Biochemist: The target is a Peptidase S74 domain-containing protein from Thermofilum, possibly only one domain of it. The binder is an 88-residue minibinder.
Target sequence: MGRATPSVREKYLQLLNELEAEFVELLRRERREAYIYVKKAWGEELGAVTNYPNPYLLGSLLLVSVLDLEWRLRELERRLRDLEDEVERISSG
Starting binder sequence: MSSDEKYDILFRALASQPDVDTPEDRRAFAEIALEAAREIGSERLYDELRDRAERLLGRAAAGEGVTFSDVFDALVDTGFRVLREEEQ

Here is the predicted structure of the unmutated complex.
Amino acid sequence: MGRATPSVREKYLQLLNELEAEFVELLRRERREAYIYVKKAWGEELGAVTNYPNPYLLGSLLLVSVLDLEWRLRELERRLRDLEDEVERISSG
Amino acid sequence: MSSDEKYDILFRALASQPDVDTPEDRRAFAEIALEAAREIGSERLYDELRDRAERLLGRAAAGEGVTFSDVFDALVDTGFRVLREEEQ
């Protein structure tokens, strides 16, 4: 039984295999470690990626990465503000 | 075993992840990480990963909102941190 056209999910898995075998191995260790987190974010939004009709799969994945990083930055800023407030509260006691 | 070989073993273990967040998947990921520590042969790596996983999985079993992402972040951070420290 042959395949007519791979699904977006199949294309995604093929892309991961290629990246991990041929690109990720060329990176220094810190970037290989970072890739694990990037891949996790891709998996978390894969439903949106598979339902968005975009022939440029890597573009959709990169957009997910940008969105994830923007949110993490905002969360870090919020946590920093919370810590600054807690430090001020302690030093006021 | 070389430092590069240890990193490769840990990377391959921790780069795997399920598509669905289930209690079984959280535990399975922890077991994959522990098996990598056994293959590497680092008792410290095994102990730190086990201790971190048991705390998180215990909290999940107690009804706390522990997700796969929580387990993933904790074990990936712990694993690579310990390997870096052992290299020094």
């Amino acid at each position: 039984m042959g395949r007519a056209t791979p699904s977006v999910r199949e294309k995604y898995l093929q892309l991961l295999n290629e990246l991990e075998a041929e690109f990720v191995e060329l990176l220094r260790r810190e970037r290989r470690e970072a890739y694990i987190y990037v891949k996790k974010a891709w998996g978390e939004e894969l439903g949106a990626v598979t339902n968005y009709p975009n022939p440029y799969l890597l573009g959709s994945l990169l957009l997910v990465s940008v969105l994830d990083l923007e949110w993490r930055l905002r969360e870090l800023e919020r946590r920093l503000r919370d810590l600054e407030d807690e430090v001020e509260r302690i030093s006021s006691g | 075993m070389s430092s590069d070989e240890k990193y490769d073993i840990l990377f391959r273990a921790l780069a795997s992840q399920p598509d669905v967040d289930t209690p079984e998947d959280r535990r399975a990921f922890a077991e994959i990480a522990l098996e990598a520590a056994r293959e590497i042969g680092s008792e410290r790596l095994y102990d730190e990963l086990r201790d971190r996983a048991e705390r998180l999985l215990g909290r999940a079993a107690a009804g706390e909102g522990v997700t796969f992402s929580d387990v993933f972040d904790a074990l990936v951070d712990t694993g690579f941190r310990v390997l870096r420290e052992e290299e020094q």
What does the site look like?

Structural biologist: It is a helical surface, rich in charge. The target's Arg29, Arg32, Lys39 and Lys40 supply positive charge and Glu33 negative, around a greasier patch of Val24, Tyr35, Ile36 and Tyr37. The binder uses its first and fourth helices. On the first, Asp4 and Asp8 form salt bridges with Arg29 and Arg32, while Phe11 covers the greasy patch. On the fourth, Phe72, Val76 and Phe80 lie against Ile36, and Asp73 pairs with Lys40. All of this is computed, structures and outcomes alike; nothing here was measured.

Biochemist: The first step is Y7W/Q17G, both on helix 1. How does it fare?

Structural biologist: It ranks worse, so the parent stays. In the parent, Tyr7 rests on the target's Arg29 and Gln17 on its Lys40. The model finds no dependable placement for Trp7 or Gly17, so the contacts can't say which mutation hurts. Glycine does give up the side chain that reached Lys40, which may contribute.

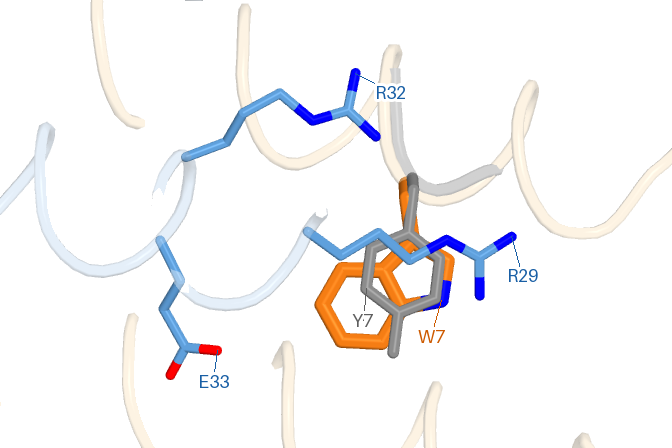
Y7W, with the variant laid onto the earlier design's pose, beside target residues Arg29, Arg32 and Glu33; the old side chain is gray, the new one orange and the target's residues blue. In every panel, a dashed line is a polar contact in that particular model; the text goes by what most predictions agree on, which may be fewer bonds.

Biochemist: Next is F72H alone, on helix 4.

Structural biologist: This one is more likely to bind, by the model, and becomes the parent. Phe72 lies against the target's Ile36, Tyr37 and Lys40; His72 keeps Ile36 and Lys40 but loses Tyr37. Histidine is still aromatic but more polar, which perhaps suits a spot that is part greasy, part charged.

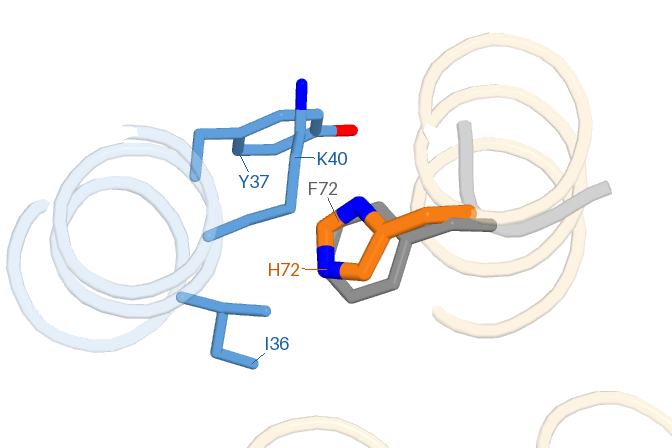
F72H, with target residues Ile36, Tyr37 and Lys40.

Biochemist: With His72 in place, what about Q17I/P18V, at the end of helix 1?

Structural biologist: It underperforms badly in silico, and the parent is kept. Gln17 touches the target's Lys40, while Pro18 has no lasting contact. Neither new residue gets a trustworthy position. A greasy isoleucine may be a poor neighbor for a charged lysine, but the two mutations aren't separated.

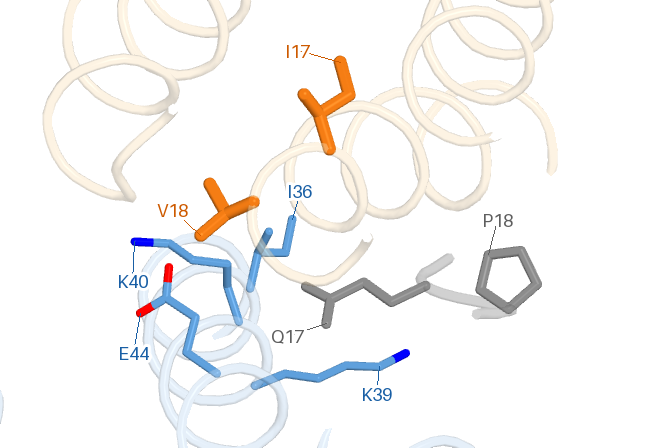
Q17I/P18V, with the variant laid onto the earlier design's pose, near target residues Ile36, Lys39, Lys40 and Glu44.

Biochemist: Then a broader step: D4H/Y7S on helix 1 with F68L/F80M on helix 4.

Structural biologist: Much less likely to bind, by the model, so nothing carries over. The parent's Asp4 has a salt bridge with the target's Arg29. Tyr7 hydrogen-bonds to the backbone of Arg29 and packs on Arg29 and Arg32, and Phe80 covers Glu33 and Ile36. Phe68 has no stable contact. The variant's pose is unreliable. Losing aromatic surface at both 7 and 80 is a likely cost, though four mutations share the result.

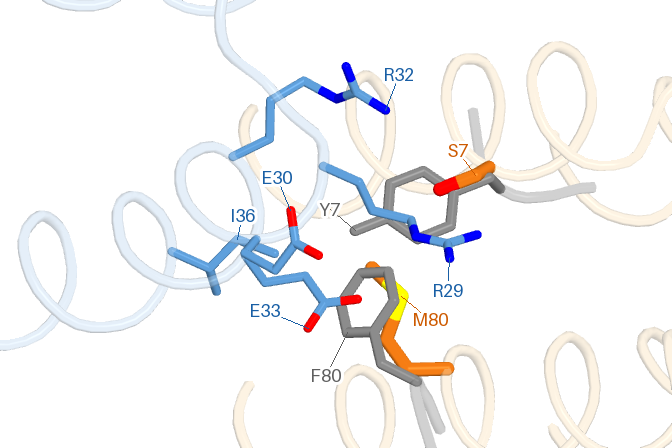
F80M and Y7S, with target residues Arg29, Glu30, Arg32, Glu33 and Ile36.

Biochemist: F11Y adds just a hydroxyl. What does that do?

Structural biologist: It ranks worse, and Phe11 stays. Phe11 packs on the target's Val24, Arg32, Tyr35 and Ile36. Tyr11 gains a hydrogen bond to the backbone of Arg32 but touches only Arg32 and Ile36. The new bond probably doesn't repay the lost greasy contact.

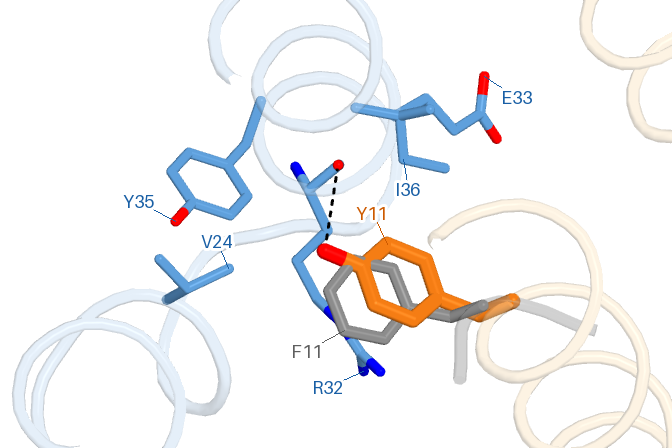
F11Y, with target residues Val24, Arg32, Glu33, Tyr35 and Ile36.

Biochemist: And F80K, on helix 4, where the target offers Glu33?

Structural biologist: It falls far behind the parent, which remains in place. Phe80 sits against Glu33 and Ile36. A lysine could in principle pair with Glu33, yet the model has no firm pose for it. Covering Ile36 seems to matter more here than adding charge.

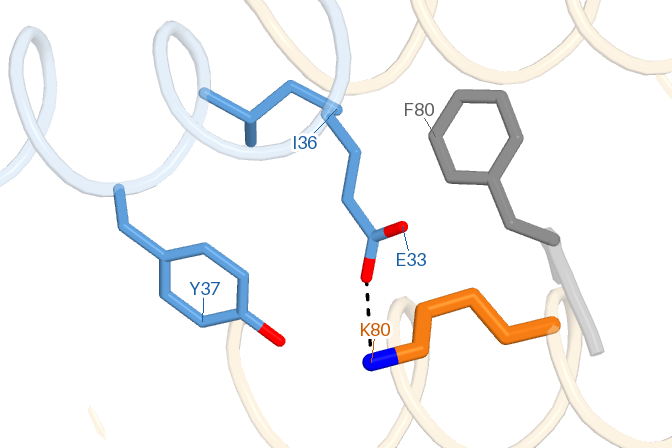
F80K, with target residues Glu33, Ile36 and Tyr37.

Biochemist: A15K puts a long, positive side chain on helix 1. Better or worse?

Structural biologist: Neither; it ranks about level, so Ala15 is retained. The backbone at 15 hydrogen-bonds to the target's Lys39 before and after. Lys15 adds packing and a salt bridge with Glu20. Why that brings no predicted gain, the contacts don't explain.

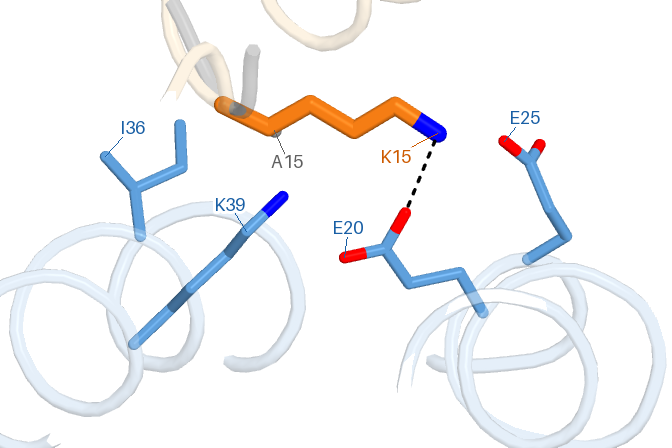
A15K, with target residues Glu20, Glu25, Ile36 and Lys39.

Biochemist: Next comes F11A/D73F, one mutation on each contacting helix.

Structural biologist: It performs far worse in silico, and the parent stands. Phe11 covers Val24, Arg32, Tyr35 and Ile36 on the target; Asp73 touches Tyr37 and has salt bridges with Lys40 and Arg72. No convincing pose emerges for the variant. Alanine is too small to replace Phe11's surface, and phenylalanine can't replace Asp73's charge, so either loss could be to blame.

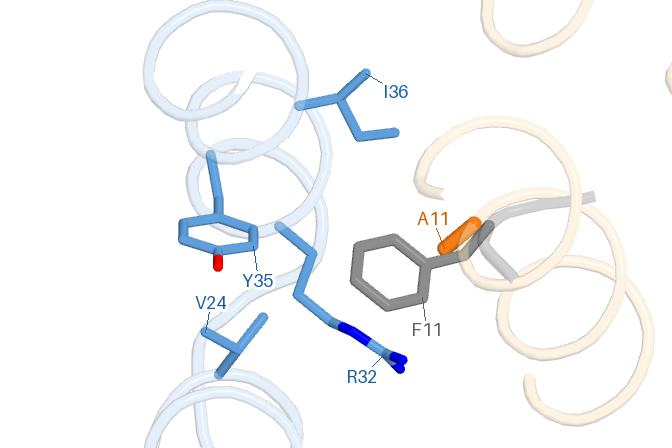
F11A, with target residues Val24, Arg32, Tyr35 and Ile36.

Biochemist: What about Y7W/A15D/F68L/H72E?

Structural biologist: Far less likely to bind, according to the model; all four are dropped. Trp7 still packs on the target's Arg29 but loses Arg32 and the hydrogen bond to Arg29's backbone. Asp15 pairs with Lys39 yet sits near Glu20, a like charge. Glu72 gains a salt bridge with Lys40 and loses Ile36. Position 68 has no stable contact either way. Phe11 also loses Val24 and Tyr35, and Asp73 loses Tyr37. Repulsion from Glu20 may play a part, but no single culprit is isolated.

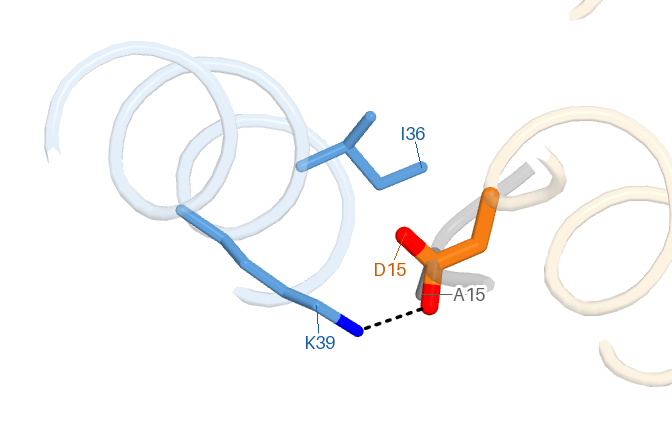
A15D, with target residues Ile36 and Lys39.

Biochemist: Now F11Y and A15K return together, joined by P18V and V20I.

Structural biologist: The set outperforms the parent in silico, and all four mutations are carried forward. Tyr11 now packs on the target's Val24, Glu25, Arg32 and Ile36 and hydrogen-bonds to Glu25. Lys15 has its salt bridge with Glu20, despite lying close to the like-charged Lys39. Ile20 touches Glu44, Val18 nothing lasting, and Gln17 lets go of Lys40. F11Y alone ranked worse and A15K alone level, so the benefit may lie in the combination or in the two newcomers.

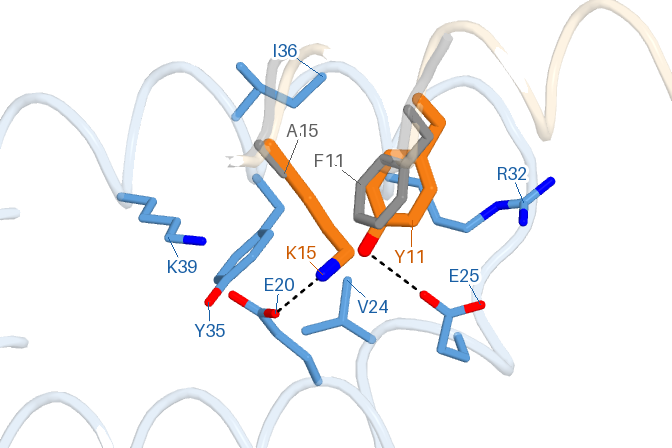
F11Y and A15K, with target residues Glu20, Val24, Glu25, Arg32, Tyr35, Ile36 and Lys39.

Biochemist: From that new parent, D73E/F80H changes two helix 4 contacts.

Structural biologist: The prediction drops sharply, and the parent is unchanged. Asp73 touches the target's Tyr37 and has salt bridges with Lys40 and Arg72; Phe80 packs on Glu33 and Ile36. The variant has no credible pose. Glutamate keeps the charge at 73, so the loss of phenylalanine at 80 is the likelier problem, in line with F80K, though this step can't prove it.

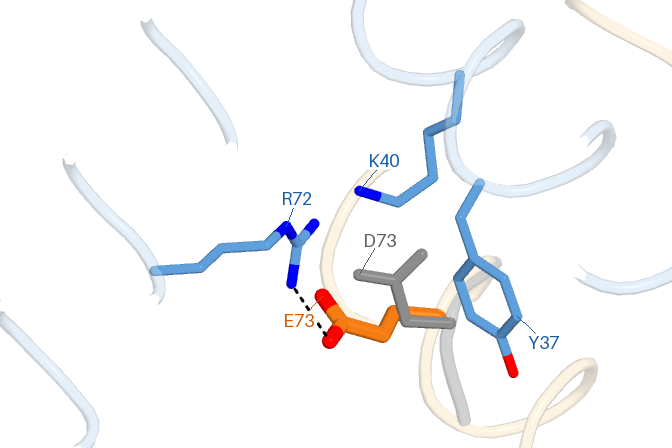
D73E, with target residues Tyr37, Lys40 and Arg72.

Biochemist: L14I is about as conservative as a mutation gets. Its effect?

Structural biologist: A large one, for the worse, so Leu14 stays. The contacts don't account for it: Leu14 only grazes the target's Ile36, while Ile14 packs on it more fully. The one recorded loss is Tyr11's packing on Glu25. Isoleucine's branching close to the backbone may fit this helix less well.

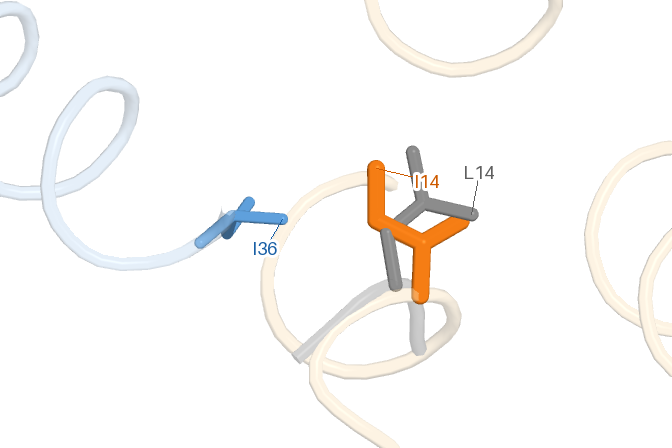
L14I, with target residue Ile36.

Biochemist: Then S3A/S16A/D73N/F80Q, which trims polar groups and an aromatic ring.

Structural biologist: It ranks far below the parent, which is kept. Ser3 hydrogen-bonds to the target's Arg29, Asp73 pairs with Lys40 and Arg72, and Phe80 covers Glu33 and Ile36; Ser16 has no lasting contact. The model can't place the new side chains with confidence. Asparagine has no charge for those salt bridges and glutamine is less greasy than phenylalanine, so both are suspects.

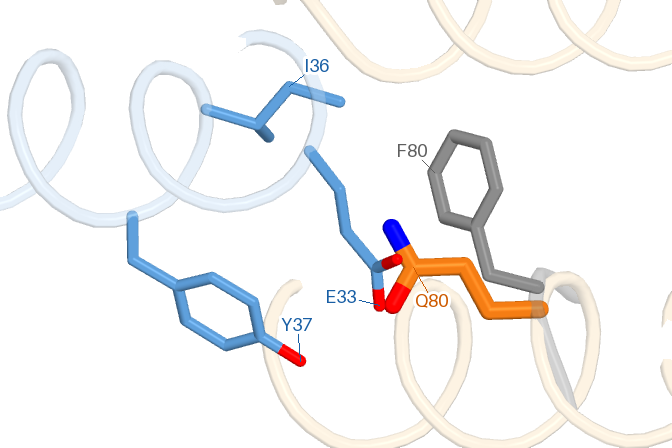
F80Q, with the variant laid onto the earlier design's pose, near target residues Glu33, Ile36 and Tyr37.

Biochemist: Y7F/V76L removes one hydroxyl and enlarges one greasy side chain.

Structural biologist: Again much less likely to bind, by the model; the parent holds. Tyr7 hydrogen-bonds to the backbone of the target's Arg29 and Glu33. Phe7 can't, though it still packs on Arg29, Arg32 and Glu33. Residue 76 touches Ile36 and Tyr37 either way. Elsewhere, Ser3 loses its bond to Arg29, while Lys15 trades packing on Glu20 for Ile36 and a salt bridge with Glu25, and Asp19 pairs with Arg9. The missing hydroxyl is the plainest explanation, but V76L isn't ruled out.

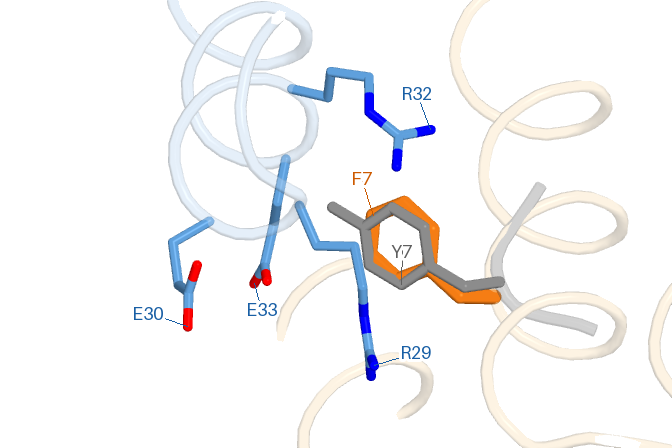
Y7F, with target residues Arg29, Glu30, Arg32 and Glu33.

Biochemist: How about I20V/F68A, two reductions in size?

Structural biologist: The pair ranks worse, so Ile20 and Phe68 remain. Ile20 packs on the target's Glu44 and Phe68 just grazes Lys40; Val20 and Ala68 hold on to neither. Lys15 gains a salt bridge with Glu25, which doesn't rescue the ranking. Smaller side chains probably leave too little contact here.

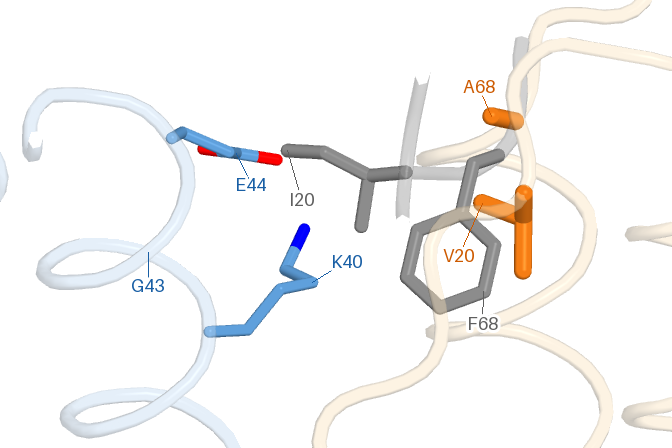
I20V and F68A, with target residues Lys40, Gly43 and Glu44.

Biochemist: K15S/S69D removes one charge and adds another.

Structural biologist: It does far worse in silico, and neither mutation is kept. Lys15 has a salt bridge with the target's Glu20, and Ser69 a hydrogen bond to Lys40. The variant's pose is too uncertain to read. Serine can't replace Lys15's charge, a plausible cost; an aspartate near Lys40 looks favorable on charge alone, so its role is unclear.

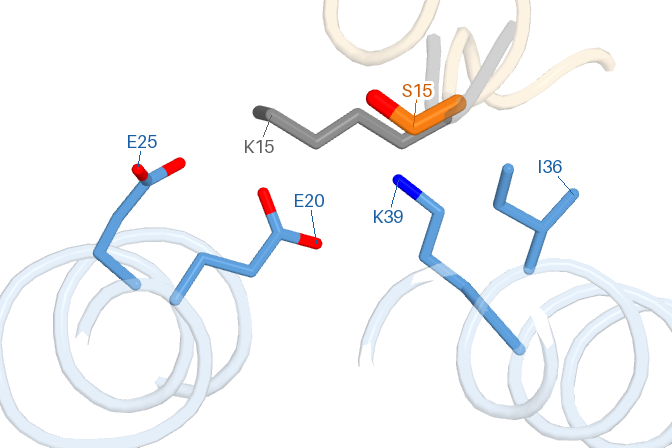
K15S, with target residues Glu20, Glu25, Ile36 and Lys39.

Biochemist: And Y7F/D8H/L14E/K15Q, all on helix 1?

Structural biologist: Another steep fall, leaving the parent as it was. It touches Tyr7's hydrogen bonds to the backbone of the target's Arg29 and Glu33, Asp8's salt bridge with Arg32, Leu14's light contact with Ile36 and Lys15's salt bridge with Glu20. None of the replacements is placed reliably. The lost charge pairs are a reasonable suspect, but four changes at once hide the main cause.

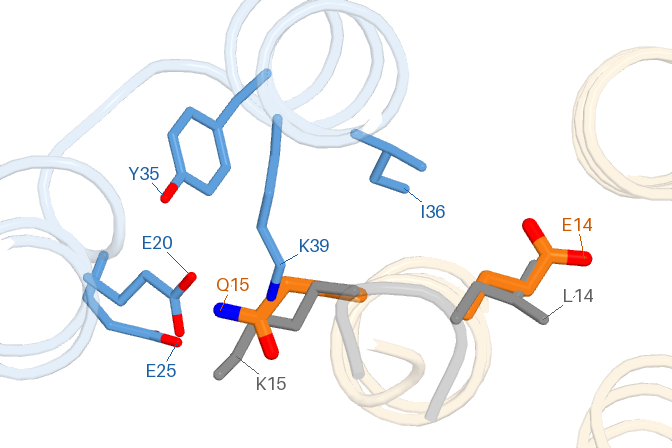
K15Q and L14E, with target residues Glu20, Glu25, Tyr35, Ile36 and Lys39.

Biochemist: Q17G comes back, this time with E86L on helix 4.

Structural biologist: The pair ranks better and becomes the parent. Gln17 packs on the target's Lys39, and Gly17 touches nothing; residue 86 has no steady contact before or after. Nearby, Val18 takes up Lys39, and Lys15 adds Tyr35 and a salt bridge with Glu25 while no longer crowding Lys39. Perhaps the small glycine lets its neighbors settle, but E86L could matter too. The earlier loss with Q17G came alongside Y7W, on a different parent.

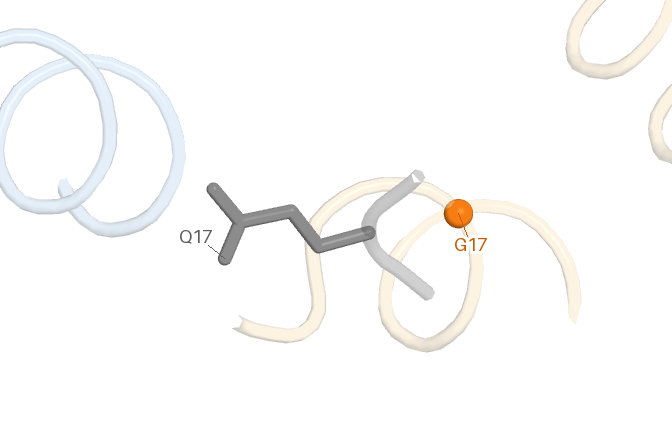
Q17G, with the old binder laid onto the new pose; no target residue is close enough to be drawn.

Biochemist: So which design finishes on top?

Structural biologist: That last parent. It carries F11Y, A15K, Q17G, P18V, V20I, F72H and E86L, and is predicted to bind far better than the starting design.
Final binder sequence: MSSDEKYDILYRALKSGVDIDTPEDRRAFAEIALEAAREIGSERLYDELRDRAERLLGRAAAGEGVTFSDVHDALVDTGFRVLRELEQ

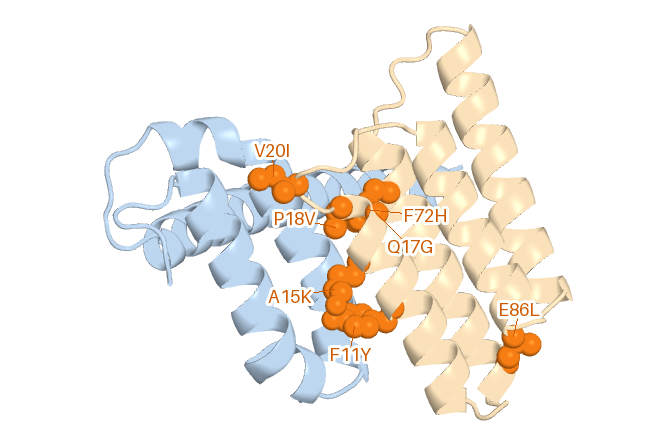
The whole final complex, with the target pale blue, the binder pale orange and the side chains that differ from the start shown as orange spheres.

Biochemist: What, then, does this target want from a binder?

Structural biologist: On helix 1, the predictions favor acids at 4 and 8, facing the target's Arg29 and Arg32, and a tyrosine at 7, whose ring and hydroxyl both find partners. Tryptophan, serine and phenylalanine at 7 all appear in losing steps, though never alone. Position 11 wants an aromatic: phenylalanine beats tyrosine when that is the only change, but tyrosine works alongside Lys15 and its companions. Lysine at 15 suits Glu20 and Glu25, though alone it gains nothing. Leucine at 14 is best left alone.

Biochemist: And helix 4?

Structural biologist: Phenylalanine at 80 is the firmest lesson: lysine alone fails badly, and methionine, histidine and glutamine all sit in heavily losing sets. Histidine at 72 beats phenylalanine directly. Aspartate at 73 faces Lys40 and Arg72, and every set that replaces it ranks far worse. Val76 adds greasy contact with Ile36 and Tyr37.

Biochemist: What should a designer avoid?

Structural biologist: The predictions argue against swapping the greasy cover over Ile36 for charge, and, less certainly, against an acid near Glu20 or shrinking Ile20. At 17, glycine appears in both a losing and a winning pair, so its value seems to depend on its surroundings. Whether any of these designs truly binds remains unknown.